User: The target is an ApaG domain from Verrucomicrobiota: MPLQFEQLPGLSVSVDQVLYLPHLQVPPEKPHPFAYYLSIHNHSDETVTIVGRKWIVTDEGGETLVVEGDGVVGEKPRLEPGQTFSYNSYHVIAEPSIATGTFFGKTSNGKAVYVRVPDFRLELPLV

The starting antibody Fv, numbered sequentially along each chain, is: VH: QVQLVQSGAEVKKPGASVKVSCKGSGYTFTDNFMHWVRQAPGQRLEWIGEIFPKTGSTKYNQKFKGRVTLTVDISASTAYMELSSLRSEDTAVYYCARGAIGIFLDTLDIWGQGTLVTVSS VL: DVVMTQSPLSLPVTPGEPASISCRSSQSVLFEDWLNALNWYLQKPGQSPQLLIYGASNRASGVPDRFSGSGSGTDFTLKISRVEAEDVGVYYCMQSLQVPYTFGQGTKVEIK

Structure prediction before any mutation:
Amino acid sequence: MPLQFEQLPGLSVSVDQVLYLPHLQVPPEKPHPFAYYLSIHNHSDETVTIVGRKWIVTDEGGETLVVEGDGVVGEKPRLEPGQTFSYNSYHVIAEPSIATGTFFGKTSNGKAVYVRVPDFRLELPLV
Amino acid sequence: QVQLVQSGAEVKKPGASVKVSCKGSGYTFTDNFMHWVRQAPGQRLEWIGEIFPKTGSTKYNQKFKGRVTLTVDISASTAYMELSSLRSEDTAVYYCARGAIGIFLDTLDIWGQGTLVTVSS
Amino acid sequence: DVVMTQSPLSLPVTPGEPASISCRSSQSVLFEDWLNALNWYLQKPGQSPQLLIYGASNRASGVPDRFSGSGSGTDFTLKISRVEAEDVGVYYCMQSLQVPYTFGQGTKVEIK
């Protein structure tokens, strides 16, 4: 059964940094690692617990990689009004891609909410 | 040159608090997580927590929950660690350490010189 | 908490000889099947720790190529191909996959 998730005014995400890390050891089929740094800001008047995420990483040919799961980096951050949760993580890719992310949460009274990450590009540096 | 310079040694009584400072220079202070690590005499290194200066976001080792507070002063490029309700087992050298950028998660690439905190009656 | 166990805890070496240090984690520190969240630090006498190896096998900037790291998942090794006098100190492994981040006990390398 699909859940109805609603946007929560004041809940937002910023993309703080996206870095290409060419020197990391990577799988041969995905030779291009990227770190990304995100902050989830709760400027609402409600307490929100982030319970899950979904990432869709789409290359130039339209091929997609979907990553989803519980929590964020092994945690379910509980954000009181005015709090921010910041973290970093990684994607590995074969070709230049766009990362599309969504976080899912619950308010203290059980309301299901979501927040979209601003899309960000995973681009290889020009030579 | 990237440097982390910490405040000087402290002697405290049990029950008191200590606040250690860590001034970063030679890099953009708000770009990196700042971590705190301690080393008691004869013990292994122990991670205390981290703060992201841009947002003030923190994570703590639950061992220290309720006793440790990490803060920053962005205008001074300085991070602070405050530890309250001190006990004799909190006697240690306390380090700040910068989380690397362009390497990978929570690699501590630059360390402060350390601050000895001695807790004795 | 992820427990990190080093062996040996004390390693007397003759200069010019190889050295090998083992680090084992109580659970895998492999992030998403490709990235080992495992670092090695050296704390020389009277100094702060310094980064040697990150991601199990990548040398930090300025670290001589006589240092090498290997392993994946739960079992990791730091090797020094030819120990020099400046290599004395305590070597620590650290996992950075799960909070709280944790260190091994340390391996004291000294000249015999």

Expert: All structures and outcomes here come from computational predictions assessed at the binding interface, not from measurements.

User: Would heavy K54H be a step backward for this binder?

Expert: Yes, predicted binding worsens. Heavy Lys54 in CDR-H2 only grazes target Asp16, and the histidine variant cannot be placed reliably. Losing a positive charge near an acidic residue may matter, but so faint a contact explains little. The starting design remains the current lead.

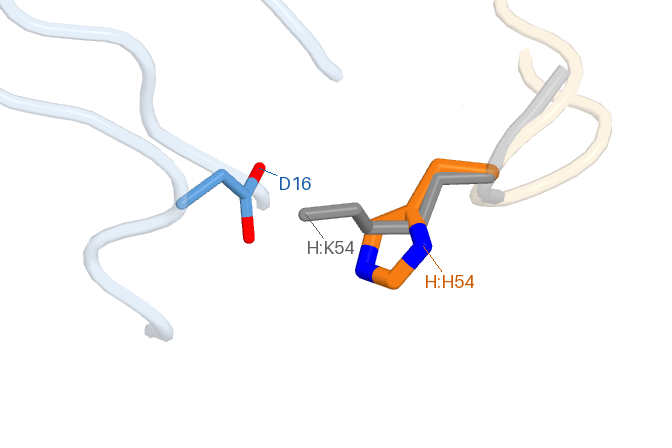
Heavy K54H near target Asp16, with the old side chain in gray, the new one in orange and target residues in blue. The close-ups each come from a single predicted structure, whose polar contacts are dashed; the text goes by what most predictions agree on, which may be fewer bonds.

User: How's binding affected by heavy L105I + light W34E?

Expert: Negatively, in the prediction, so neither is kept. Heavy Leu105 in CDR-H3 rests against target Asn88 and Tyr90, and its backbone hydrogen-bonds to Tyr90. Light Trp34 in CDR-L1 covers target Leu24, Val26, Pro27, Pro33, Tyr90 and Val92. The new contacts are uncertain. A charged glutamate seems ill suited to that largely hydrophobic patch, though this design cannot separate the substitutions.

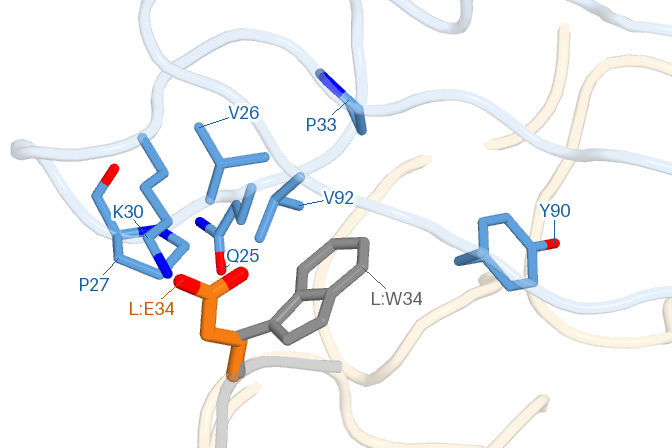
Light W34E laid onto the earlier design's pose, with target Val26, Pro27, Pro33, Tyr90 and Val92.

User: If heavy F52Y were the only difference from the current lead, would binding remain the same?

Expert: No, it is predicted to increase. Heavy Phe52 in CDR-H2 lies against target Ser86. Tyrosine keeps that contact, also meets target Tyr37 and hydrogen-bonds to target Gln17, so the added hydroxyl appears to suit these partly polar strands. Nearby, the heavy Asp31 backbone gains a hydrogen bond to target Gln17, heavy Phe33 reaches target Tyr87, and heavy Lys54 settles against target Asp16. This design becomes the current lead.

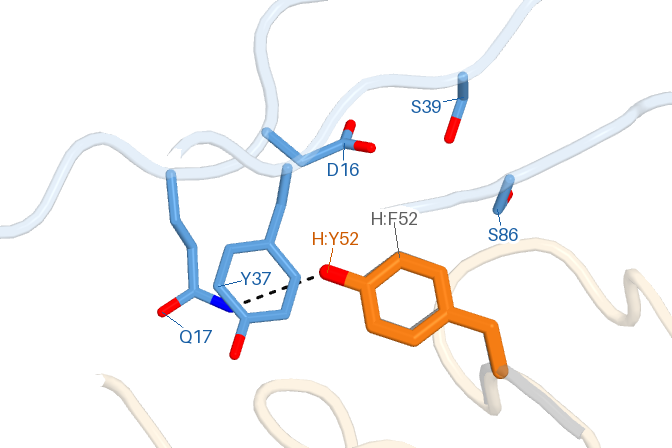
Heavy F52Y among target Asp16, Gln17, Tyr37, Ser39 and Ser86.

User: Is light E32W likely to strengthen binding?

Expert: No, it is expected to weaken it greatly. Light Glu32 in CDR-L1 just brushes target Arg53 and Val67, and the tryptophan has no dependable placement. Those marginal contacts do not account for so large a loss, although a bulky ring may fit poorly where an acid sits near arginine. Glutamate stays.

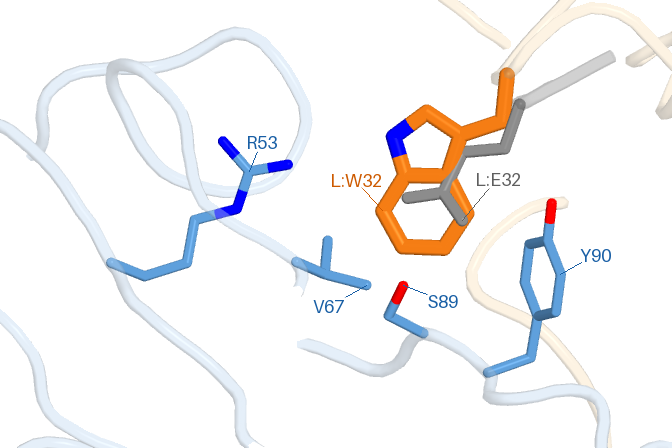
Light E32W with target Arg53, Val67, Ser89 and Tyr90.

User: Is the heavy S57R + K59R variant a stronger binder than the current lead?

Expert: No, it is modelled as far weaker and is set aside. In CDR-H2, heavy Ser57 hydrogen-bonds to the backbone of target Thr84 and Ser86 and sits against Phe85 and Ser86. Heavy Lys59 forms a salt bridge with target Glu75 and touches Phe85. Neither arginine can be positioned with confidence. Since K59R preserves the charge, crowding at the serine site is a plausible cause, but it is not isolated here.

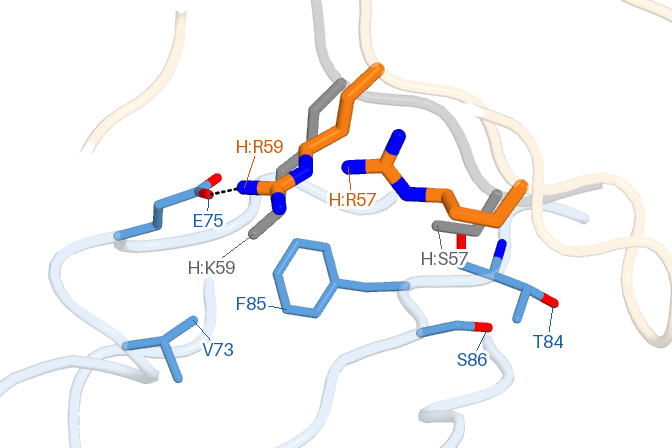
Heavy S57R + K59R beside target Glu75, Thr84, Phe85 and Ser86.

User: Briefly: heavy F33H + Y52L and binding?

Expert: The pair severely impairs predicted binding, so the current lead stands. Heavy Phe33 in CDR-H1 contacts target Tyr37, Ser86 and Tyr87. Heavy Tyr52 shares target Tyr37 and Ser86 and hydrogen-bonds to Gln17. No trustworthy pose emerges for the variant. Histidine is more polar than phenylalanine, and leucine lacks tyrosine's ring and hydroxyl, so either could disturb this shared surface.

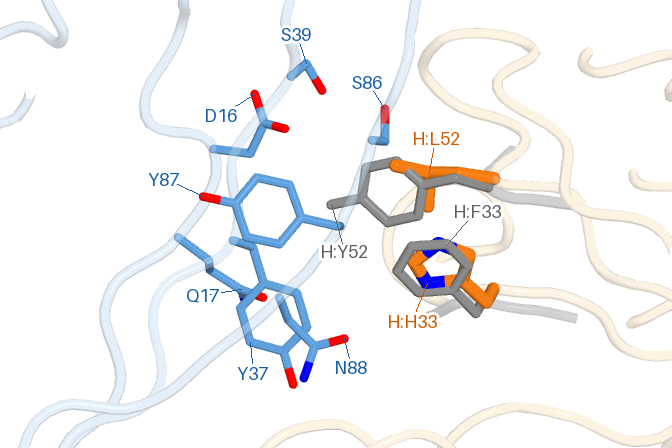
Heavy F33H + Y52L with target Gln17, Tyr37, Ser86 and Tyr87.

User: Would heavy K59G be a step backward?

Expert: No, the prediction is more like standing still. Glycine gives up the salt bridge to target Glu75 and the contact with Phe85, making no lasting contact of its own. Elsewhere, heavy Lys54 loses a salt bridge to target Asp16, while light Trp34 picks up target Leu24. These charge pairs may contribute little overall, as is common when water competes for them. The current lead keeps heavy Lys59.

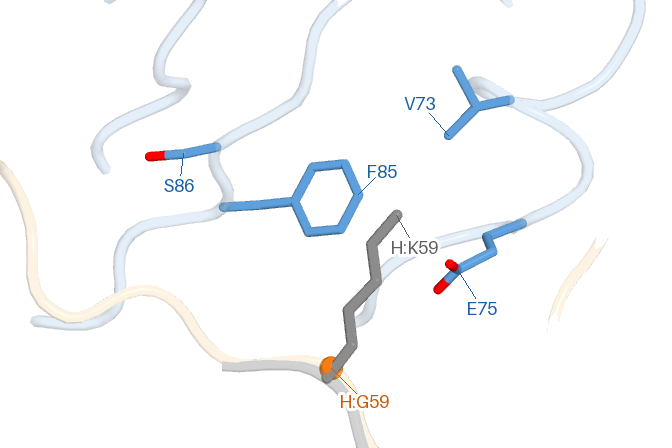
Heavy K59G near target Val73, Glu75, Phe85 and Ser86.

User: How's binding affected by light W34L?

Expert: Very negatively, as computed. In the current lead, light Trp34 spans Val26 and Pro27 on a target loop and Tyr90 and Val92 on a target strand. Where leucine would sit is unclear. Hydrophobicity alone seems insufficient, perhaps because bridging loop and strand takes the broad indole ring. Tryptophan is retained.

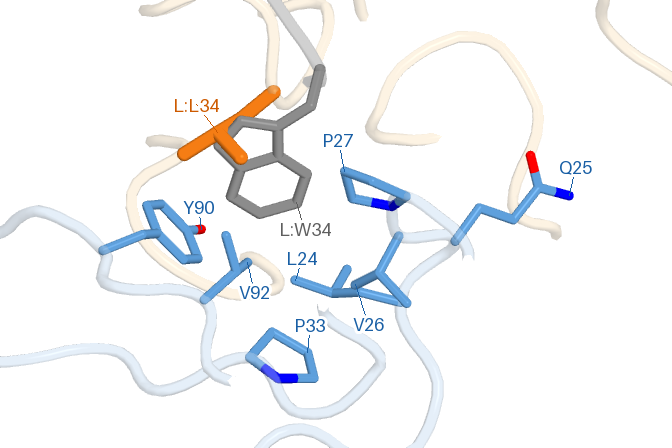
Light W34L overlaid on the earlier design's pose, with target Leu24, Val26, Pro27, Tyr90 and Val92.

User: If heavy S57N + K59R were the only changes from the current lead, would binding remain the same?

Expert: No, predicted binding would fall steeply, and the pair is dropped. The variant has no reliable pose to show whether anything replaces heavy Ser57's bonds to the target Thr84 and Ser86 backbone, or heavy Lys59's pairing with target Glu75. Even asparagine may be too large so near the strand. However, both paired designs at this site contain K59R, which could also be responsible.

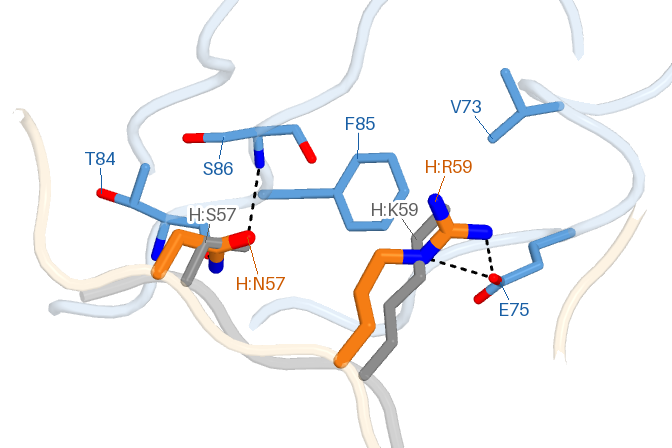
Heavy S57N + K59R with target Glu75, Thr84, Phe85 and Ser86.

User: Is heavy L105P + D106N likely to strengthen binding?

Expert: Yes, the predictions make that likely. Heavy Leu105 lies along target Asn88, Ser89 and Tyr90, whereas proline nestles against target Tyr37 and Tyr90. Heavy Asp106 has no consistent target contact, and asparagine lightly touches target Asn88. Light Trp34 also gains contact with target Leu24. Proline may stiffen CDR-H3 against the aromatic rings, and a neutral amide may be easier to bury than an acid, but neither can be credited alone. Both enter the current lead, joining heavy F52Y.

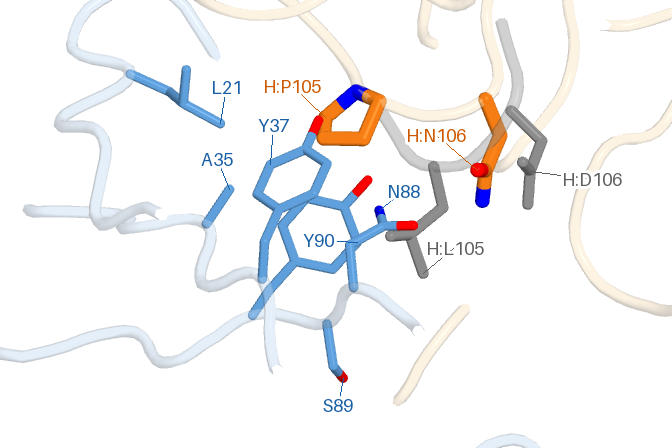
Heavy L105P + D106N among target Ala35, Tyr37, Asn88, Ser89 and Tyr90.

User: Is the heavy Y52R + light Y54N variant a stronger binder than the current lead?

Expert: No, it is predicted to be much weaker. Heavy Tyr52 here contacts target Asp16 and Ser86 and hydrogen-bonds to Gln17, while light Tyr54, a framework residue, leans on target His23. The replacements' contacts are unresolved. Each substitution removes an aromatic surface, and either or both may cause the loss. Both tyrosines stay.

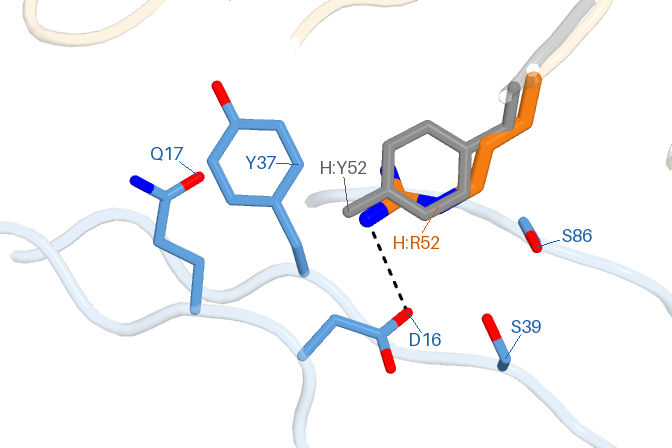
Heavy Y52R with target Asp16, Gln17, Tyr37 and Ser86.

User: Briefly: heavy S57W + light F31L and binding?

Expert: Together they sharply impair modelled binding and are not adopted. Heavy Ser57 hugs the target strand from Thr84 to Ser86, and light Phe31 in CDR-L1 rests on target Tyr90. Without a dependable pose for the variant, the cause is conjecture: tryptophan could crowd the strand, and leucine could cover the target tyrosine less well.

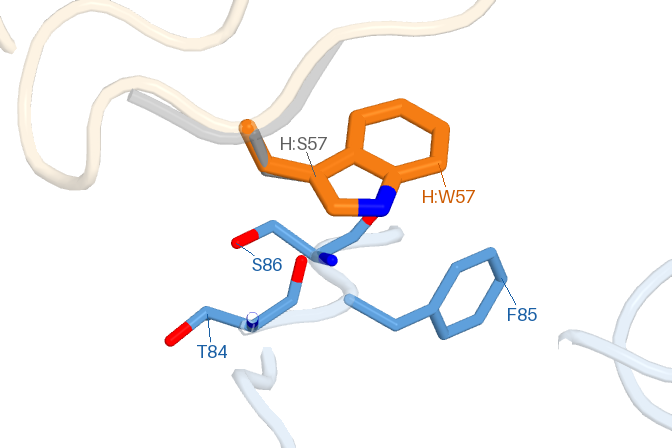
Heavy S57W beside target Thr84, Phe85 and Ser86.

User: Would heavy F104A be a step backward for this binder?

Expert: No, it is a predicted step forward. Heavy Phe104 in CDR-H3 presses on target Tyr90, while alanine only skims target Leu24 and Tyr90. The contacts do not explain the gain. Several binder residues already surround that tyrosine, so removing a large ring might relieve crowding. The current lead now includes F104A.

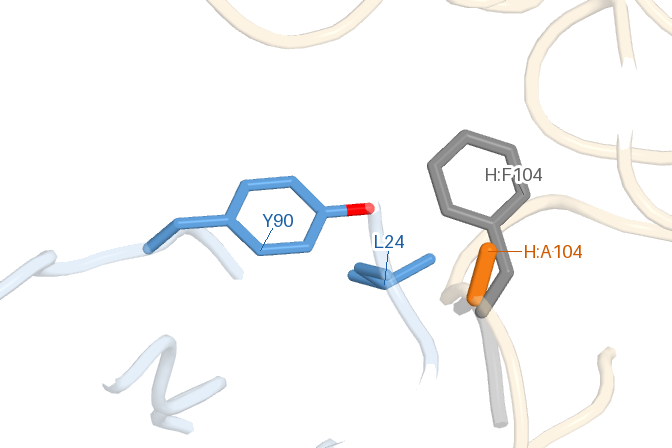
Heavy F104A near target Leu24 and Tyr90.

User: How's binding affected by heavy Y52E?

Expert: Negatively, and by a wide predicted margin. Heavy Tyr52 fits against target Asp16, Tyr37 and Ser86 and bonds to Gln17, whereas the glutamate's position is uncertain. Its charge might repel target Asp16, but loss of the ring is an explanation that also fits the leucine and arginine designs, bearing in mind their accompanying substitutions. Tyrosine remains.

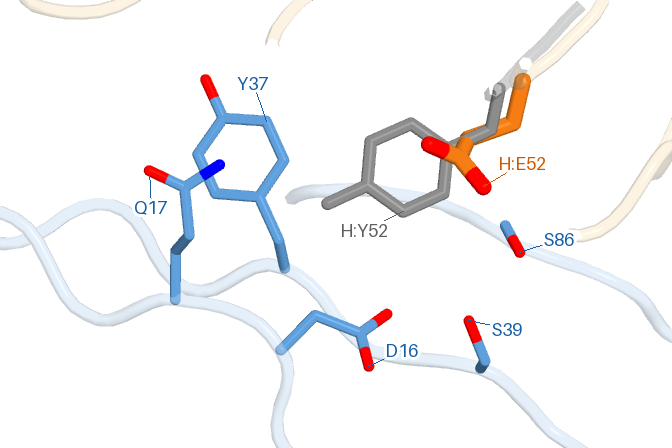
Heavy Y52E among target Asp16, Gln17, Tyr37 and Ser86.

User: If light W34I were the only difference from the current lead, would binding remain the same?

Expert: No, a large decrease is predicted. Light Trp34 reaches target Leu24, Val26, Pro27, Pro33, Tyr90 and Val92, but isoleucine retains only Val92. As with leucine, a smaller aliphatic side chain appears unable to cover the patch. The current lead is unchanged.

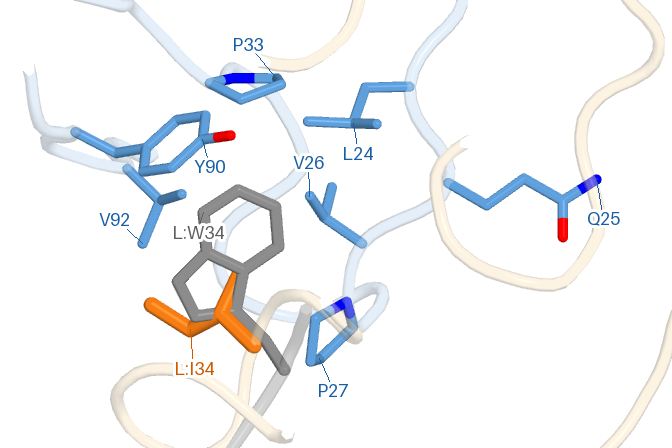
Light W34I with target Leu24, Val26, Pro27, Pro33, Tyr90 and Val92.

User: Is heavy I101A likely to strengthen binding?

Expert: No, it is expected to be about neutral. Heavy Ile101 in CDR-H3 sits against target Leu19 and Tyr37, while alanine makes only glancing contact with these and Leu21. The heavy Ala100 backbone gains a hydrogen bond to target Tyr37, and heavy Tyr52 loses its bond to target Gln17. The gains and losses may roughly cancel. Isoleucine stays in the current lead.

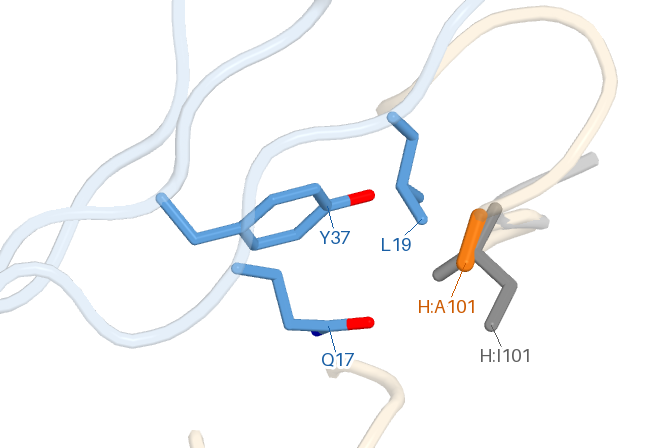
Heavy I101A near target Gln17, Leu19 and Tyr37.

User: Is the heavy S57H variant a stronger binder than the current lead?

Expert: No, far weaker in the prediction. Histidine preserves serine's contacts with target Phe85 and Ser86 and its hydrogen bond to the Thr84 backbone, but loses the bond to the Ser86 backbone. Heavy Tyr52 also loses its bond to target Gln17 and its contact with Tyr37. Extra bulk may shift CDR-H2, which would fit the designs containing arginine, asparagine or tryptophan here too. Serine is kept.

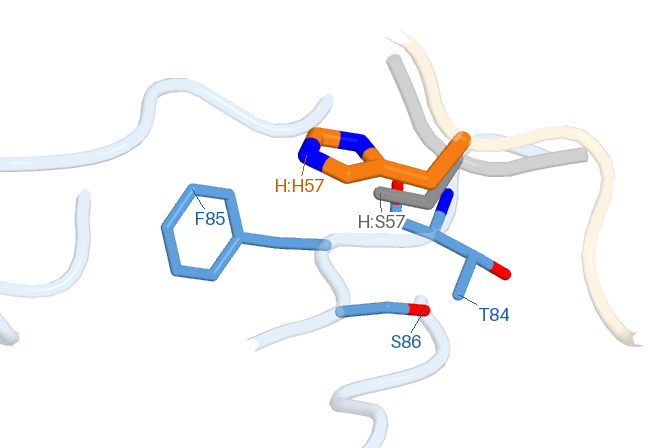
Heavy S57H beside target Thr84, Phe85 and Ser86.

User: Which design ranks highest overall?

Expert: The design carrying heavy F52Y + F104A + L105P + D106N, with the light chain unchanged. Its predicted binding is far better than the starting design's, and its interface is modelled with confidence.

Its sequence is: VH: QVQLVQSGAEVKKPGASVKVSCKGSGYTFTDNFMHWVRQAPGQRLEWIGEIYPKTGSTKYNQKFKGRVTLTVDISASTAYMELSSLRSEDTAVYYCARGAIGIAPNTLDIWGQGTLVTVSS VL: DVVMTQSPLSLPVTPGEPASISCRSSQSVLFEDWLNALNWYLQKPGQSPQLLIYGASNRASGVPDRFSGSGSGTDFTLKISRVEAEDVGVYYCMQSLQVPYTFGQGTKVEIK

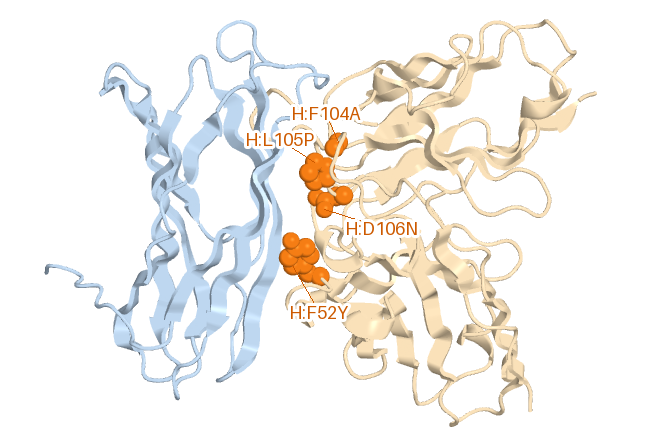
The whole final complex, with the target in pale blue, the binder in pale orange and side chains that differ from the start as orange spheres.

User: What does this target want from a binder?

Expert: The predictions most clearly favor tryptophan at light 34, spanning the hydrophobic patch from target Leu24, Val26 and Pro27 to Tyr90 and Val92; tyrosine at heavy 52, beside target Gln17, Tyr37 and Ser86; and a small hydrogen-bonding serine at heavy 57, against the backbone of target Thr84 and Ser86.

In CDR-H3, they favor a small residue at heavy 104 and the pairing of heavy Pro105 with Asn106. In the final model, that proline meets target Ala35, Tyr37 and Tyr90, its backbone bonds to Tyr90, and the asparagine hydrogen-bonds to target Asn88. The aromatic residues at heavy 33, light 31 and light 54 look worth preserving, though each is changed only alongside another substitution. Heavy 59 tolerates glycine, and heavy 101 tolerates alanine.

The predictions disfavor bulk at heavy 57, non-aromatic replacements at heavy 52, and smaller aliphatic or acidic residues at light 34. They also favor keeping heavy Lys54 over histidine and light Glu32 over tryptophan, so a residue with little target contact is not necessarily free to change.